Client: The target is a bacterial DUF3788 domain-containing protein: MTTENPERLIDKTETPTPERIEKHVGKRNYALWRALEEEIARRYPGVFEPDWLYGGKKHGWSLRYKKNRSFCTLIPEKNRFALCIVFGVEEQAKVETIKEELQPIVREQYDAAAVYHDGKWLLLGVSNKADLKDVLALLAIKRSPKIIK

The starting nanobody, numbered sequentially along its chain, is: QVQLVESGGGLVQPGGSLRLSCAASGSTFIVVGSGWYRQAPGKQRELVAHIDDGGDIDYADSVKGRFTISRDNAKNTVYLQMNSLKPEDTAVYYCNERRAPPPPGGGPLPPLTESWGQGTQVTVSS

Consultant: All structures and outcomes here are computed predictions, not measurements.

Client: The first step edits the binder's CDR1, Phe29 to Leu. What happens?

Consultant: The modelled interaction gets much weaker. Phe29 lies against target Tyr116, His117 and Trp121, whereas leucine reaches only His117. Binder Pro102 also loses its backbone hydrogen bond to Tyr116. This aromatic patch probably needs a broad ring to cover it.

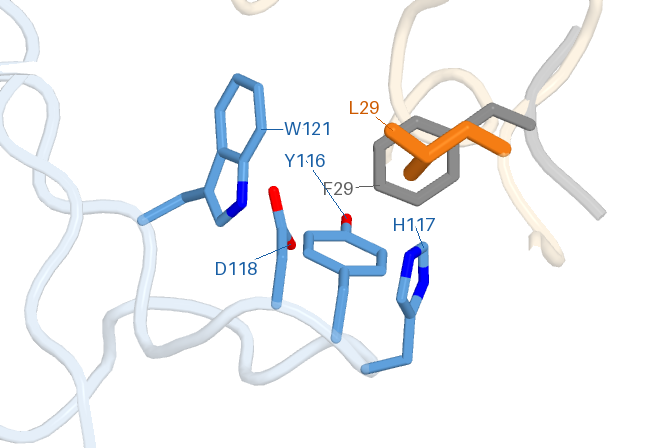
Phe29 to Leu, with the old side chain gray, the new one orange, and target Tyr116, His117, Asp118 and Trp121 blue. These views use one predicted model apiece and draw its polar contacts as dashes; the discussion ignores those that don't recur across predictions.

Client: And Pro111 to Val, in CDR3?

Consultant: A large predicted loss. Proline nestles among target Thr73, Ile75, Cys84 and Trp121, a mostly nonpolar strand surface. The valine variant cannot be placed reliably, so I can only infer that proline's ring supplies both fit and loop shape.

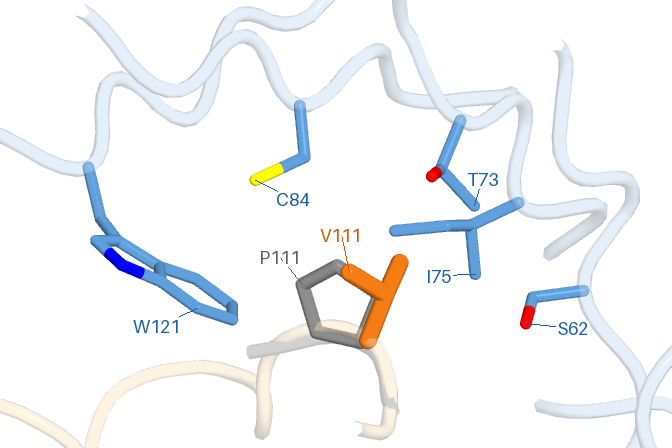
Pro111 to Val, near target Thr73, Ile75, Cys84 and Trp121.

Client: What about Gly54 to Asp, Ala100 to Ser and Pro104 to Arg together?

Consultant: That ranks better and becomes the parent, the design that further edits build on. Ser100 keeps alanine's contact with target His59 and adds a hydrogen bond. Arg104 settles against target Ala114, which proline only grazed. Asp54 brushes target Thr2 and Lys57, where glycine had no stable contact. No single edit can take the credit.

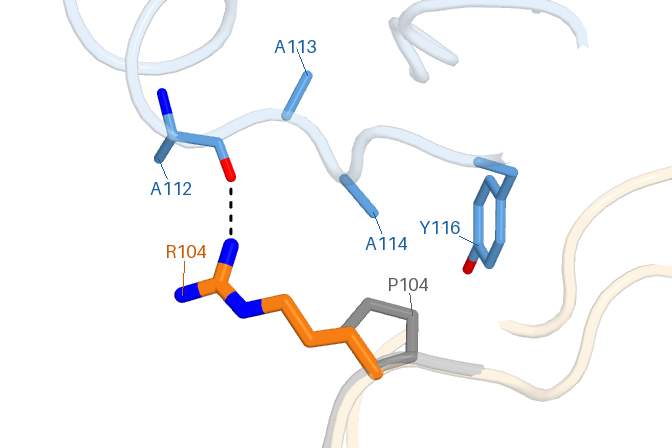
Pro104 to Arg, near target Ala114 and Tyr116.

Client: Next, Leu109 to Tyr?

Consultant: The ranking hardly moves, so the parent stays. Both residues rest on target Lys58 and His59 and hydrogen-bond to target Arg8 through their backbone, which needs no particular side chain. Binder Asp56 loses its salt bridge to target Lys57 at no evident cost.

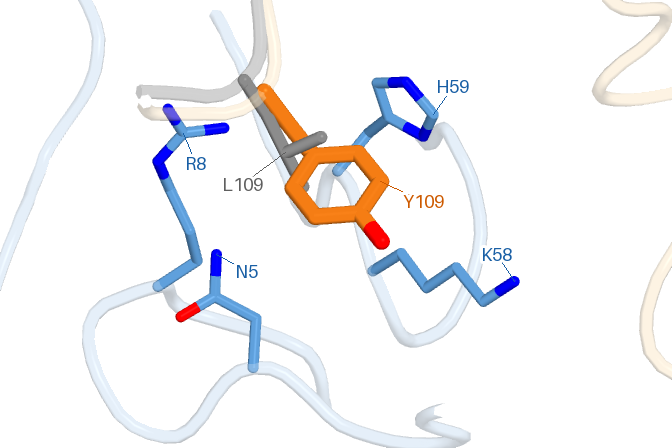
Leu109 to Tyr, near target Arg8, Lys58 and His59.

Client: How does Ser100 to Tyr fare?

Consultant: It is predicted to be harmful. Tyrosine still touches target His59 but gives up the hydrogen bond. Binder Val32, Asp56 and Leu112 each lose a contact too, suggesting that the bulky ring shifts the surrounding interface.

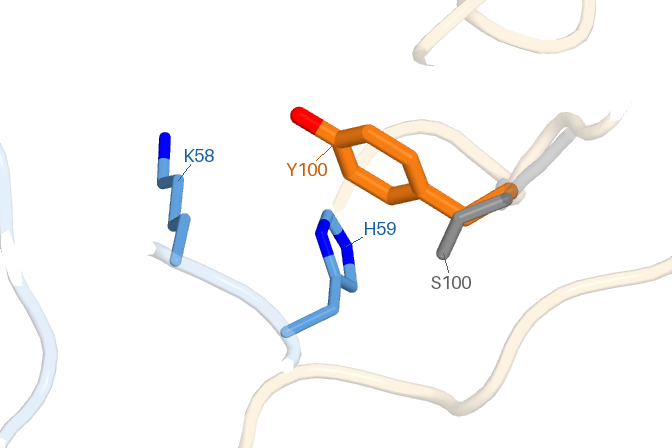
Ser100 to Tyr, beside target Lys58 and His59.

Client: And Pro110 to Thr?

Consultant: It ranks worse. Threonine meets target Trp121 as proline does. Binder Pro102 gains packing against target Tyr116, while binder Leu112 leaves target Leu53. That exchange does not clearly explain the drop.

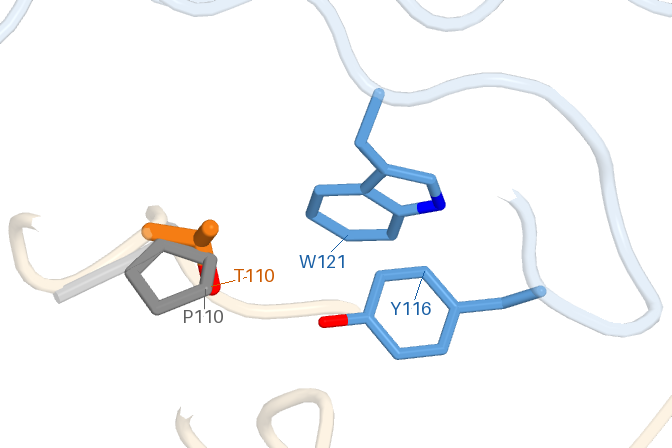
Pro110 to Thr, beside target Tyr116 and Trp121.

Client: What about Pro110 to Leu?

Consultant: The modelled interaction gets stronger, making this the parent. Leucine extends beyond target Trp121 to Tyr116 and Leu123, and its backbone hydrogen-bonds to target His59. Binder Pro102 also gains packing against Tyr116, though binder Val32 and Asp56 lose contacts. A longer nonpolar side chain plausibly covers this hydrophobic patch better than proline or the short, polar threonine.

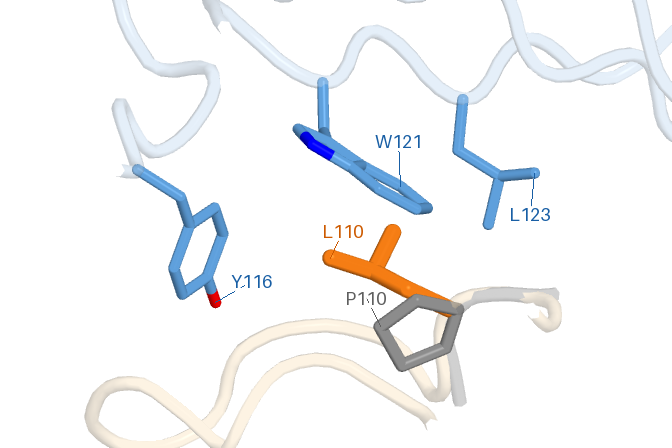
Pro110 to Leu, with target Tyr116, Trp121 and Leu123.

Client: This step combines Ser100 to Trp, Arg104 to Tyr and Thr113 to Ser. The result?

Consultant: It is expected to be a much weaker binder. Trp100 leans on target Lys58 and His59 without serine's hydrogen bond. In this parent, Arg104 contacts target Ala114 and Tyr116 and hydrogen-bonds to the backbone of Val115; tyrosine retains only Ala114. Ser113, lacking threonine's methyl, nearly lets go of target Trp121. Any of these could contribute.

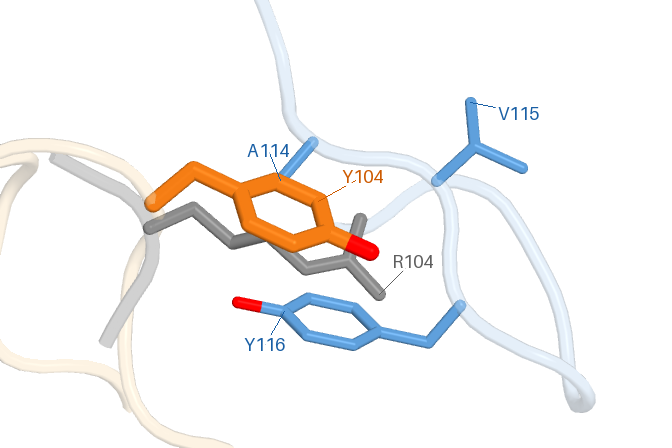
Arg104 to Tyr, with target Ala114, Val115 and Tyr116.

Client: What does Pro101 to Val do?

Consultant: It ranks far worse. Valine still contacts target Tyr116 and Trp121, but neighbouring binder Ser100 comes away from target His59, and binder Asp56 loses a salt bridge to target Lys12. Proline's rigidity may hold the loop in position.

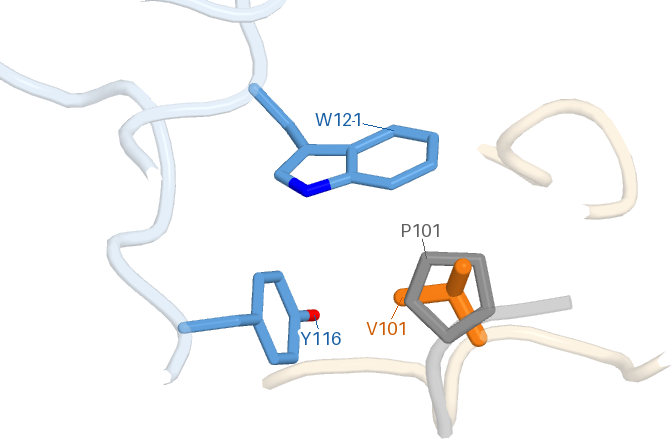
Pro101 to Val, beside target Tyr116 and Trp121.

Client: And Arg98 to Tyr, Leu109 to Tyr and Leu112 to Pro together?

Consultant: A predicted loss. Tyr98 stays against target Leu53 but lacks arginine's hydrogen bond to the backbone of target Tyr54. Pro112 drops leucine's contact with target Gly55. Tyr109 keeps its contacts and was neutral alone in an earlier parent, so suspicion falls on the other two edits.

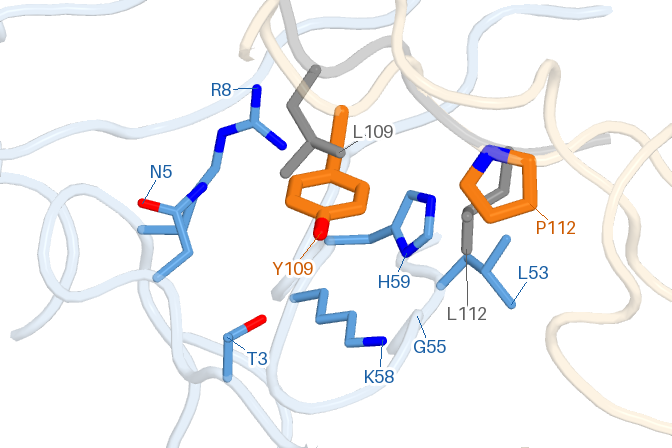
Leu109 to Tyr and Leu112 to Pro, near target Arg8, Leu53, Gly55, Lys58 and His59.

Client: How about Asp52 to Trp, in CDR2?

Consultant: A predicted gain, and this becomes the parent. Aspartate only skims target Lys12 and Gly56, whereas tryptophan lies across target Tyr54, Gly55 and Gly56. Glycines leave their backbone accessible, which likely suits a large, flat ring. Elsewhere, binder Leu109 gains packing against target Arg8, and binder Ser100 eases off target His59.

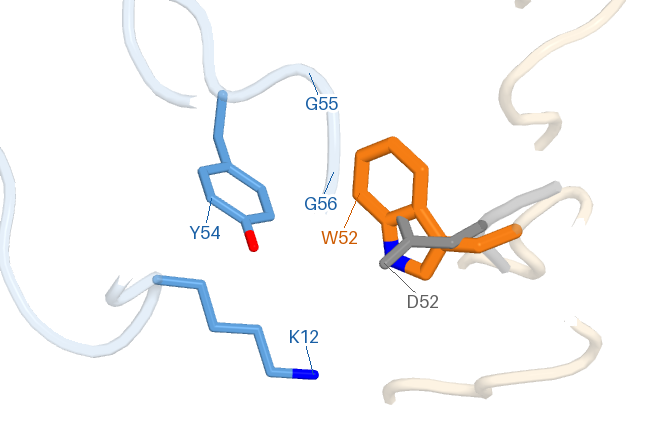
Asp52 to Trp, with target Lys12, Tyr54, Gly55 and Gly56.

Client: Next, Asp54 to Gln?

Consultant: It is predicted to be harmless, but no improvement, so Asp54 stays. Glutamine trades glancing contacts with target Thr2 and Lys57 for packing against Thr3 and a hydrogen bond to its backbone. Contacts so near the target's chain end may be worth little.

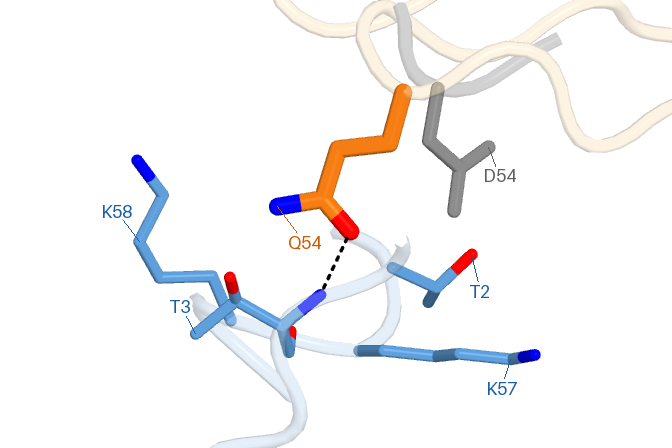
Asp54 to Gln, near target Thr2, Thr3 and Lys57.

Client: And Ser100 to Thr?

Consultant: The modelled interaction is essentially unchanged, and serine remains. Threonine sits more closely against target His59, which serine now only brushes, while binder Leu109 loses its packing against target Arg8. A small side chain seems sufficient here.

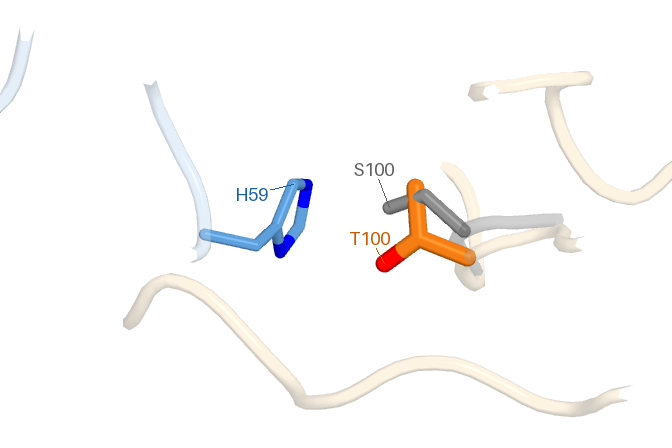
Ser100 to Thr, beside target His59.

Client: What of Phe29 to Asp, Arg104 to Gly and Glu114 to Gln in one step?

Consultant: That is predicted to be very harmful. Asp29 replaces aromatic packing with a negative charge near target Asp118. Gly104 gives up arginine's packing and its hydrogen bond to target Val115. Gln114 still touches target Leu53 but loses the salt bridge to Arg64. The effects cannot be separated, although position 29 is already sensitive on its own.

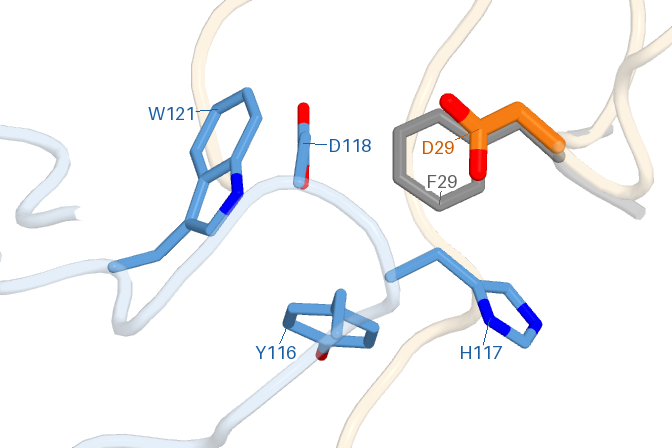
Phe29 to Asp, with target Tyr116, His117, Asp118 and Trp121.

Client: What happens with Leu110 to Pro, restoring the starting residue?

Consultant: It ranks about level with the parent, which keeps leucine. Proline holds target Trp121 but loses Tyr116 and Leu123. The contacts do not explain why leucine's earlier advantage fades; perhaps it matters less with binder Trp52 present.

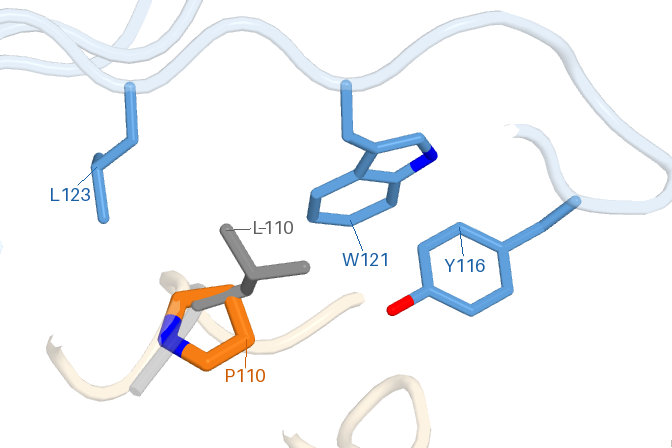
Leu110 to Pro, with target Tyr116, Trp121 and Leu123.

Client: And Asp54 to Tyr?

Consultant: Neither a predicted gain nor a loss, so the parent stands. Tyrosine rests against target Thr2, Gly56 and Lys57, where aspartate hardly reaches. As with glutamine, extra contact from this position brings no evident benefit.

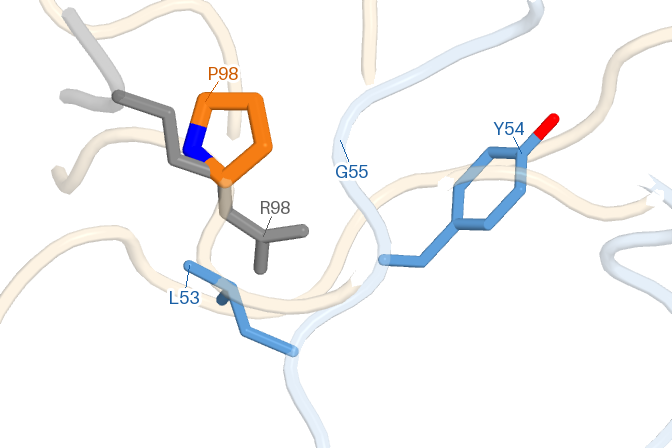
Arg98 to Pro, laid onto the parent's pose, near target Leu53, Tyr54 and Gly55.



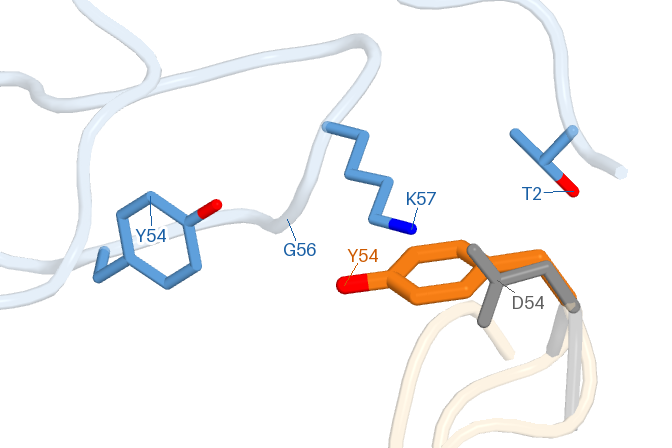
Binder Asp54 to Tyr, near target Thr2, Tyr54, Gly56 and Lys57.

Client: The step just before that one, from the same parent, is Arg98 to Pro. How does it fare?

Consultant: It ranks far worse and is not kept. Arginine contacts target Leu53 and hydrogen-bonds to the backbone of target Tyr54; the variant has no dependable placement. Proline cannot donate that bond and may distort the base of CDR3.

Client: Which design ranks best overall?

Consultant: The one carrying Asp52 to Trp, Gly54 to Asp, Ala100 to Ser, Pro104 to Arg and Pro110 to Leu. It is expected to be a much stronger binder than the start: QVQLVESGGGLVQPGGSLRLSCAASGSTFIVVGSGWYRQAPGKQRELVAHIWDDGDIDYADSVKGRFTISRDNAKNTVYLQMNSLKPEDTAVYYCNERRSPPPRGGGPLLPLTESWGQGTQVTVSS

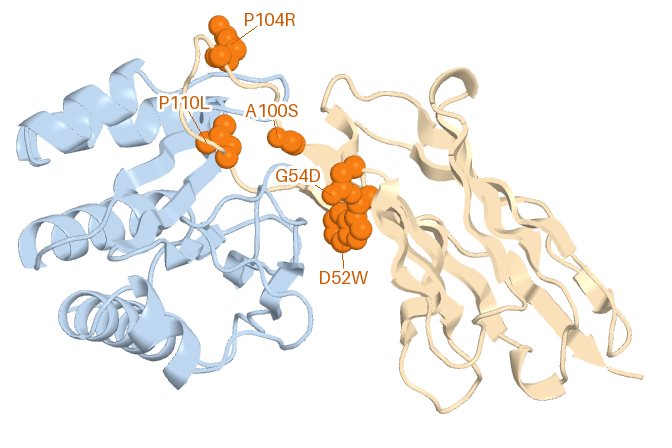
The final complex, with the target pale blue, the binder pale orange and side chains differing from the start as orange spheres.

Client: So what does this target want from a binder?

Consultant: The predictions favor covering the surface around target Tyr116 and Trp121 with an aromatic ring at binder position 29, prolines at 101 and 111, and a nonpolar residue, leucine or proline, at 110. They also favor a broad ring at 52 over the target's glycines, and arginine at 98 reaching its backbone. Binder Arg104, Leu112, Thr113 and Glu114 look worth keeping, though that evidence comes from combined edits. Binder positions 54 and 109 tolerate the substitutions tried. Avoid a smaller or acidic side chain at 29, bulk at 100, proline at 98, threonine at 110, and valine in place of the prolines at 101 and 111.